# Fitting a nanobody to a carboxymuconolactone decarboxylase family protein

The surface this nanobody covers is mostly helical, with an adjoining loop, and it mixes nonpolar side chains with charged ones. It belongs to a carboxymuconolactone decarboxylase family protein from Xanthomonadales.

Target sequence: MSTTTTNPFHATAAHVEQMRQVALYTNGALSARIKVLAALLWSVSVRCEPCVAHYARKAVELGASREELAEMLAIAPTMGGCVGETWALKAFAAVRGVAPSNDQLEETCCASTGGNFDPSTYK

Starting nanobody: QVQLVESGGGLVQAGGSLRLSCAASGSISSMSEMGWYRQAPGKERELVAAITSHGSANYADSVKGRFTISRDNAKNTVYLQMNSLKPEDTAVYYCNFWQIVITERGVKYEEYWGKGTPVTVSS

The predicted pose of the binder on its target:
């Protein structure tokens, strides 16, 4: 998010942050953790790289396990195919604490994936 | 199940080069990342470089411009070319592989680590 005060929309950004506090970071019928995971999925679908990095890290800060991240992010290839898979990988990699390189090769589309969905493995 | 076979490593003079390899075998998902972490004595394990199955590479700042990660998808093998080595690169290097598996029973996150490959850079 912002580590500086050079945002030309400073006043509007303050209002948006208040909305995030209410809609995303406050437990309600859904926990803040689940709501931030949903924000991450939305960010993947709109392909906002800074948003993906931000909400992936925020989800971990709120206690999301790797399994919870994987489950939410698996929705992306299910709904969006190859592009969804690419962006789910970007989101998951962002949790490792290293910013993605802009040197990416798009040599493989997701056309070759044929995985089955298995809804269980929790212990 | 996934098995990792590491190779490379050893002793090299400062300024020299080494190439590490890590081959993954078994049930490999199209949603995966391979890479290396390193751990020097008395220090925490740190990410060195990683590359997703879609070719997105990430590097630690300390190795950027000197190390290159690449991936051979046909062999499910990742390579780390380490150039311009410095004594501070001395560590045990561990291959890391994670994947997201979508099955009928659910979504699963799997992570595997190699046994580690010592690298010593003499001054």
């Amino acid at each position: 998010m912002s580590t500086t005060t050079t945002n030309p929309f400073h006043a509007t950004a303050a209002h948006v942050e208040q909305m995030r506090q209410v809609a995303l970071y406050t437990n309600g019928a859904l926990s803040a953790r689940i709501k931030v995971l949903a924000a991450l999925l939305w960010s993947v679908s709109v392909r906002c790289e800074p948003c993906v990095a931000h909400y992936a890290r925020k989800a971990v800060e709120l206690g999301a396990s790797r399994e919870e991240l994987a489950e939410m992010l698996a929705i992306a290839p299910t709904m969006g195919g190859c592009v969804g898979e690419t962006w789910a990988l970007k989101a998951f990699a962002a949790v490792r604490g290293v910013a993605p390189s802009n040197d990416q090769l798009e040599e493989t589309c997701c056309a070759s994936t044929g995985g089955n969905f298995d809804p269980s493995t929790y212990k | 199940q996934v098995q990792l076979v590491e190779s490379g490593g050893g002793l090299v003079q400062a300024g020299g080069s080494l190439r590490l390899s890590c081959a993954a075998s078994g049930s490999i998902s199209s949603m995966s990342e391979m890479g290396w972490y390193r751990q020097a004595p008395g220090k925490e394990r740190e990410l060195v470089a990683a590359i997703t199955s879609h070719g997105s590479a990430n590097y630690a700042d300390s190795v950027k411009g000197r190390f290159t990660i690449s991936r051979d998808n046909a062999k499910n093998t990742v390579y780390l070319q380490m150039n311009s080595l410095k004594p501070e690169d001395t560590a045990v290097y561990y291959c890391n592989f994670w994947q997201i598996v979508i099955t009928e029973r659910g979504v699963k996150y799997e992570e595997y680590w190699g046994k580690g490959t010592p690298v010593t850079v003499s001054s």

All structures and outcomes here are computed predictions, untested by experiment. Residues are numbered sequentially along each chain, without an antibody numbering scheme. Each candidate is made from the parent, the best design so far, and compared with it.

## S30R+A57K

Binder S30 in CDR1 hydrogen-bonds to target E85, while A57 in CDR2 grazes target S101. What happens when both become positively charged?

The pair is predicted to be neutral, and the parent stays. The binder shifts, its R30 forms a salt bridge with target E85, and its K57 finds no lasting partner. The bridge may be worth little more than the hydrogen bond it replaces.

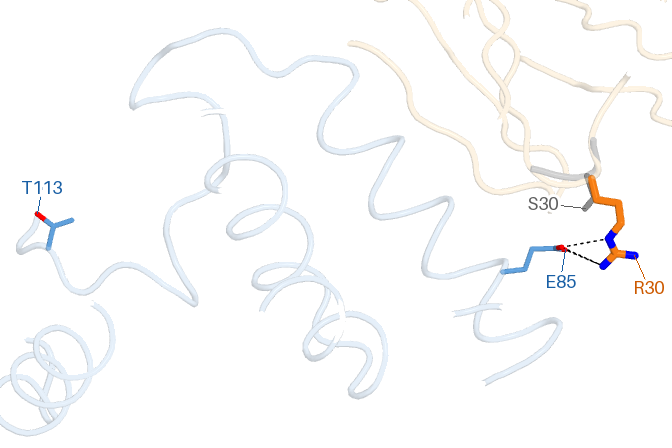
S30R near target E85 and T113, with the old side chain gray, the new one orange and target residues blue. The close-ups each come from a single predicted structure, whose polar contacts are dashed; the description keeps to bonds found in a majority of the models.

## N58L+G106L

Do two leucines help? Binder N58 in CDR2 hydrogen-bonds to the backbone of target S101, and G106 in CDR3 has no stable contact.

This candidate is also predicted to be neutral and is set aside. In a shifted pose, binder L58 rests against target R96, but framework L47 leaves target V98, possibly an even trade.

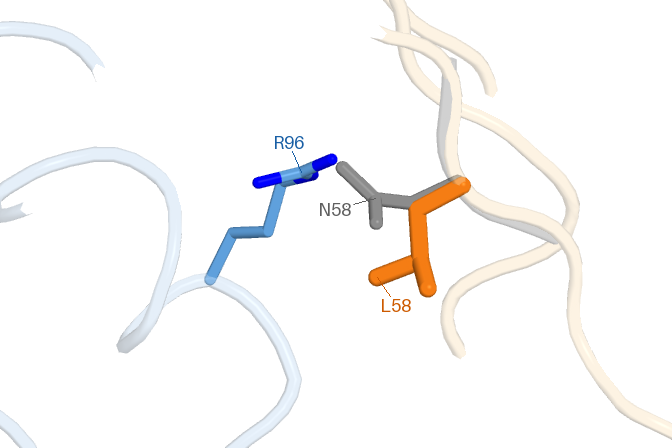
N58L beside target R96, with the old binder overlaid on the new pose.

## S30R+A57K+W98E+T103S

The first pair returns with two CDR3 mutations. Binder W98 lies against target L89 and F92, while binder T103 has no regular partner. How do the four fare together?

They are predicted to be beneficial and define the new parent. The pose shifts, and binder E98 forms salt bridges with target R66 and R96 while still touching F92. Since S30R+A57K was neutral, this charge pairing is a plausible cause, though W98E is never tested alone.

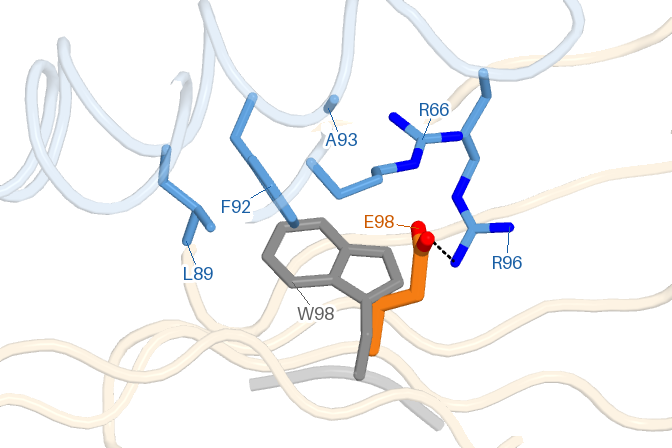
W98E among target R66, L89, F92 and R96.

## T52A

Binder T52 in CDR2 sits against target L89. Will a smaller side chain do?

Alanine is predicted to be deleterious and is dropped. It hardly reaches L89, the pose moves, and binder H54 loses its hydrogen bond and packing with target T86. Threonine probably helps seat this loop.

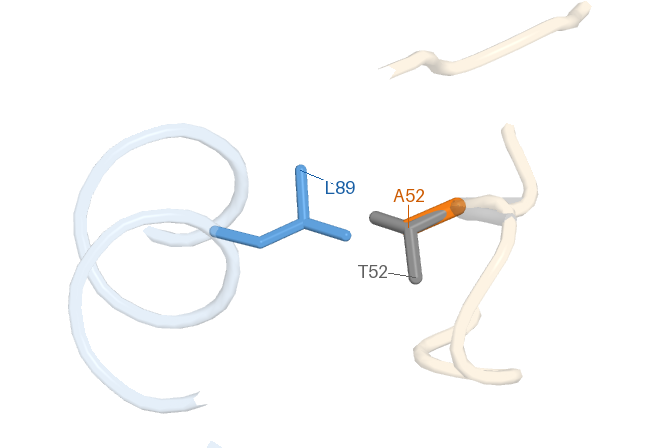
T52A beside target L89, with the old binder overlaid on the new pose.

## A50G

What if binder A50, a CDR2 residue touching target R96, loses its methyl group?

The predicted effect is neutral, so alanine stays. Glycine only brushes R96, and the shifted binder loses its Y37 hydrogen bond to target R96 and its E98 bridge to target R66. The contacts do not explain why this costs so little.

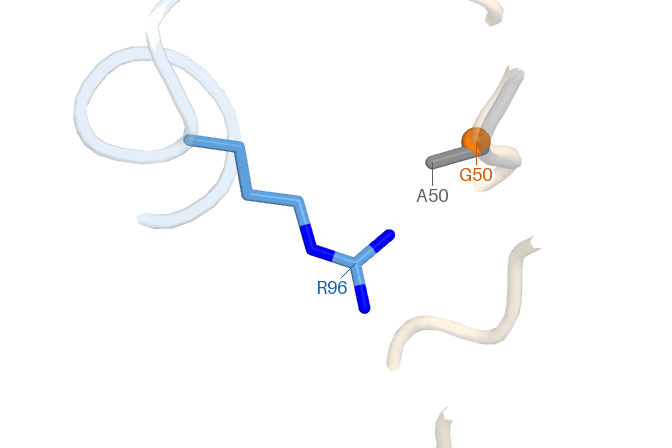
A50G beside target R96, with the old binder overlaid on the new pose.

## S53T+I100F

Binder S53 in CDR2 skims target L89, and I100 in CDR3 nestles against target A70 and F92. Is there room for larger residues?

The combination is predicted to be deleterious and is discarded. No reliable pose emerges. Phenylalanine might crowd the helical surface, but either mutation could be responsible.

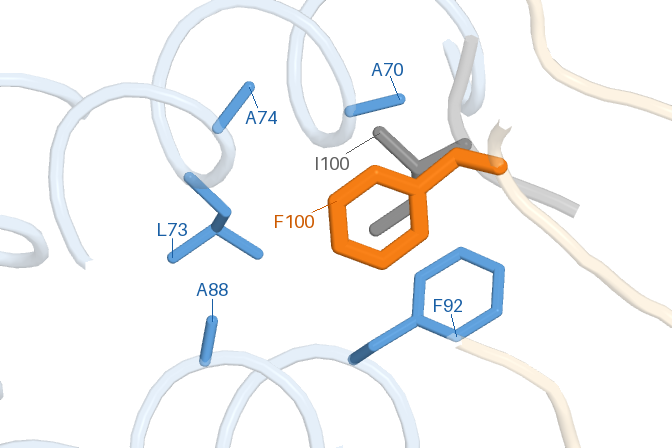
I100F near target A70, A74 and F92.

## R30E+N96I+V107F+Y109G

Binder R30 pairs with target E85. In CDR3, N96 hydrogen-bonds to target R96, V107 touches target A70, E71 and A74, and Y109 covers target R66, E67 and F92. What comes of replacing all four?

This candidate is predicted to be strongly deleterious and goes no further. Its pose is too uncertain to read. Charge repulsion, a lost hydrogen bond and disrupted packing could all contribute.

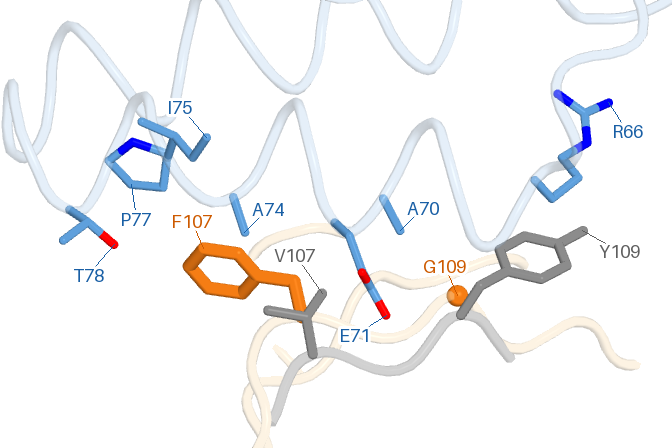
V107F and Y109G near target R66, A70, E71 and A74, with the candidate overlaid on the parent's pose.

## E33I

Binder E33 in CDR1 touches target A93 and forms a salt bridge with target R96. How does a nonpolar residue compare?

Isoleucine is predicted to be beneficial and joins the parent. It contacts target F92, A93 and R96. Burying a branched hydrocarbon here probably outweighs the bridge, especially as binder E98 already offers R96 a negative charge.

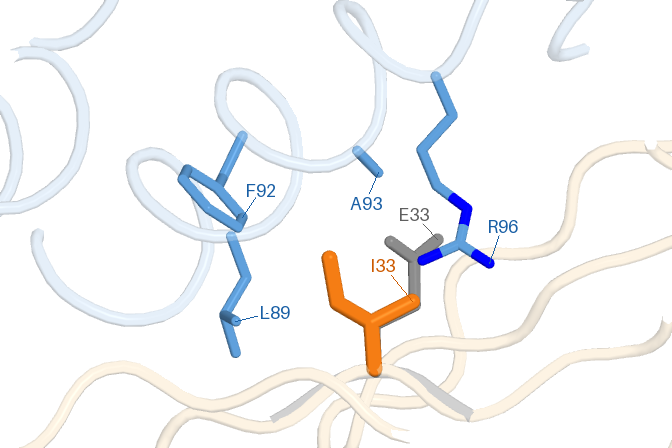
E33I among target F92, A93 and R96, with the old binder overlaid on the new pose.

## S56N+E104Y

Binder S56 in CDR2 just reaches target K90, and E104 in CDR3 makes no persistent contact. Does changing them matter?

Together they are predicted to be neutral, and neither is kept. Binder N56 leans on target K90, apparently to little effect, while binder Y104 stays unengaged.

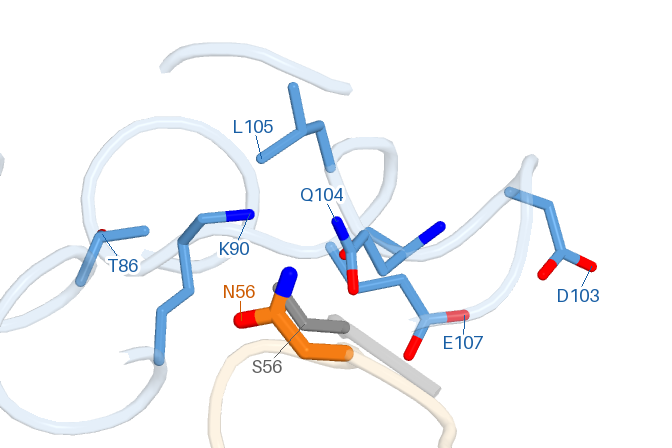
S56N near target T86, K90 and Q104.

## S29K+M31I

In CDR1, S29 has no settled contact, whereas M31 spans target P77, E85 and L89. What do lysine and isoleucine bring?

The result is predicted to be deleterious, leaving the parent unchanged. Binder K29 finds no partner, and I31 keeps target E85 and L89 but misses P77. Methionine's longer reach may matter, although the mutations are not separated.

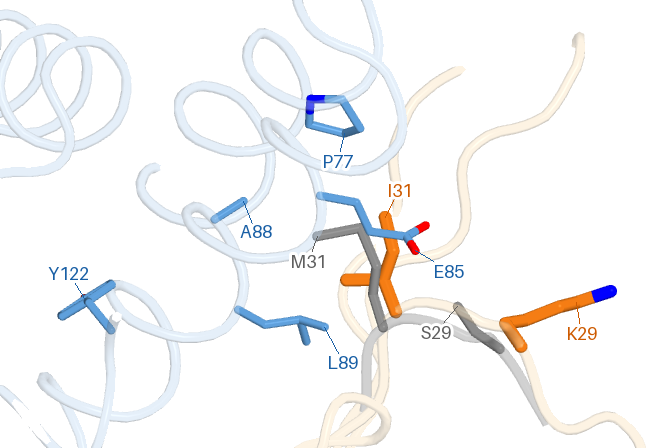
M31I and S29K with target P77, E85 and L89.

## G35W

Binder G35 in CDR1 has only a glancing contact with target R96. Can the smallest residue give way to the largest?

The swap is predicted to be beneficial and is carried forward. Binder W35 lies across target A93, R96 and V98, although binder H54 loses its hydrogen bond to target T86. The broad ring likely fills space that glycine leaves empty.

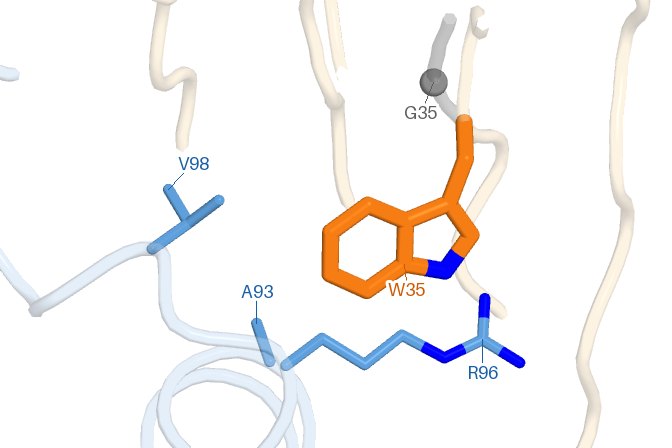
G35W with target A93, R96 and V98.

## S32N+A50G

Binder S32 in CDR1 grazes target L89, and binder A50 now lacks a consistent contact. What follows when both change?

The pair is predicted to be beneficial and enters the parent. Neither residue gains contacts, but binder H54 recovers its hydrogen bond to target T86, and binder K57 bonds backbone to backbone with target S101. The effect seems indirect. A50G was neutral in a different parent, so neither mutation can take sole credit.

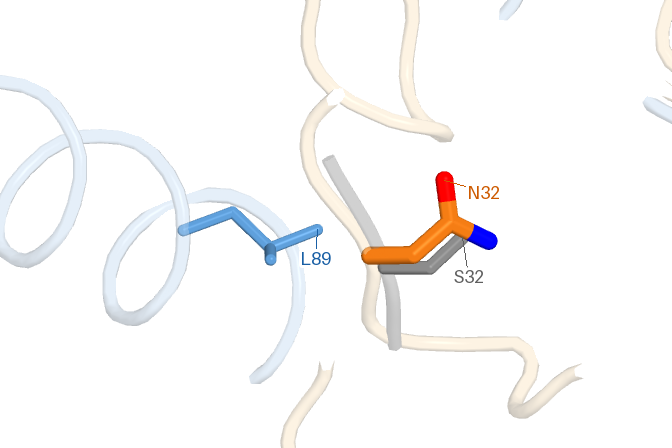
S32N beside target L89.

## W35E

Binder W35 covers target A93, R96 and V98. Would a negative charge serve better beside that arginine?

Glutamate is predicted to be deleterious, so tryptophan remains. Binder E35 scarcely meets target R96, and binder L47 and N58 lose contacts with the target loop around V98. Like the glycine comparison, this suggests the position needs bulk.

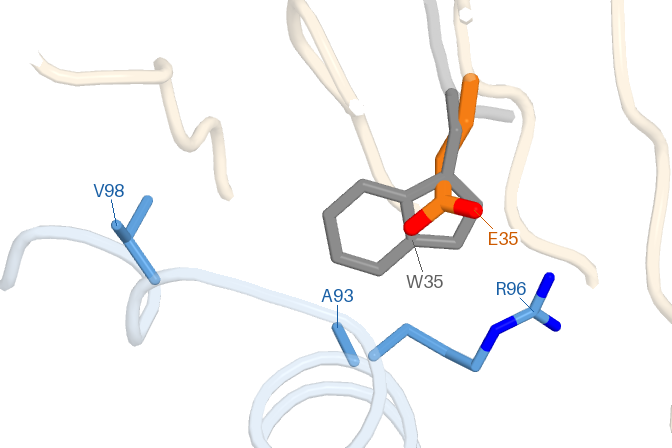
W35E with target A93, R96 and V98.

## T52M

Binder T52 still rests on target L89. What about a longer side chain?

This mutation is predicted to be deleterious and is not kept. Methionine reaches target L89 and K90, but hydrogen bonds vanish from binder H54 to target T86 and from binder N58 to target V98 and A99. With alanine also worse, threonine's size and shape appear to suit the site.

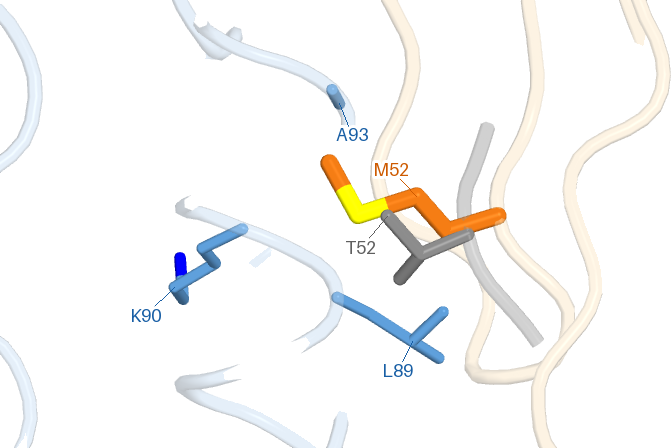
T52M near target L89, K90 and A93.

## S56D

Binder S56 lightly touches target K90. What does an opposite charge do here?

Aspartate is predicted to be neutral, and serine stays. A salt bridge to K90 forms, but binder N58 loses its bonds to the target backbone and binder H54 leaves target C109. Gains and losses may cancel.

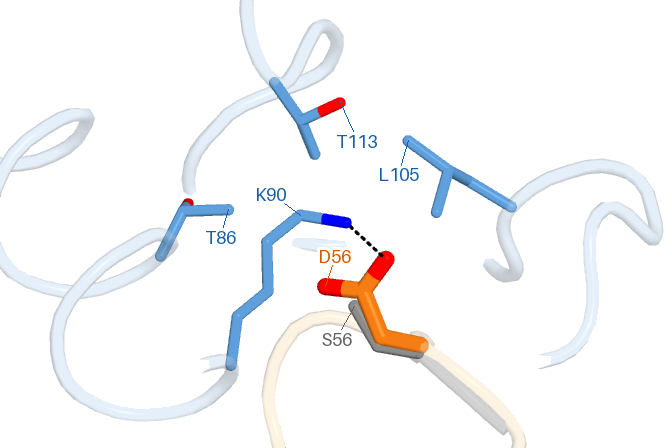
S56D near target T86 and K90.

## The resulting design

The best design carries S30R+S32N+E33I+G35W+A50G+A57K+W98E+T103S. It is predicted to be far better than the start, with moderate confidence in the modelled interface.

Final sequence: QVQLVESGGGLVQAGGSLRLSCAASGSISRMNIMWWYRQAPGKERELVAGITSHGSKNYADSVKGRFTISRDNAKNTVYLQMNSLKPEDTAVYYCNFEQIVISERGVKYEEYWGKGTPVTVSS

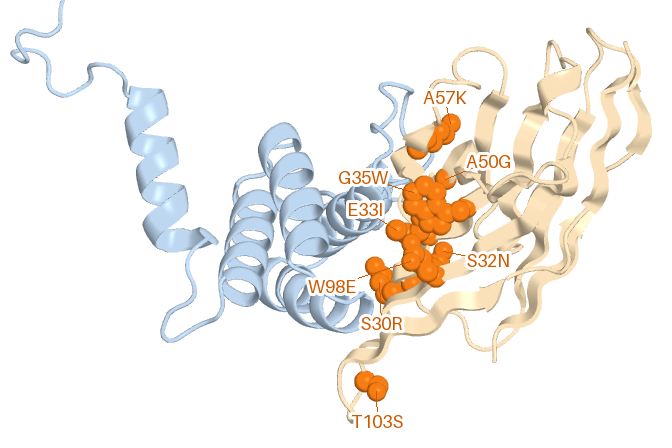
The final complex, with the target pale blue, the binder pale orange and side chains that differ from the start as orange spheres.

## What this target wants

The predictions favor nonpolar packing over target L89, F92, A93 and V98, supplied by binder I33 and a bulky W35. Target R96 takes polar partners from binder Y37, E98 and E111, while target E85 pairs with binder R30. In CDR3, I100, I102, V107 and Y109 lay hydrophobic side chains along the target helix around A70.

They also favor a compact threonine at binder position 52, probably methionine at 31, and intact hydrogen bonds from binder H54 and N58. Avoid shrinking or lengthening T52 or putting glutamate at 35, and be cautious with the CDR3 packing residues, which were changed only in combinations that fared worse. An added salt bridge, as at binder position 56, does not by itself ensure better predicted binding.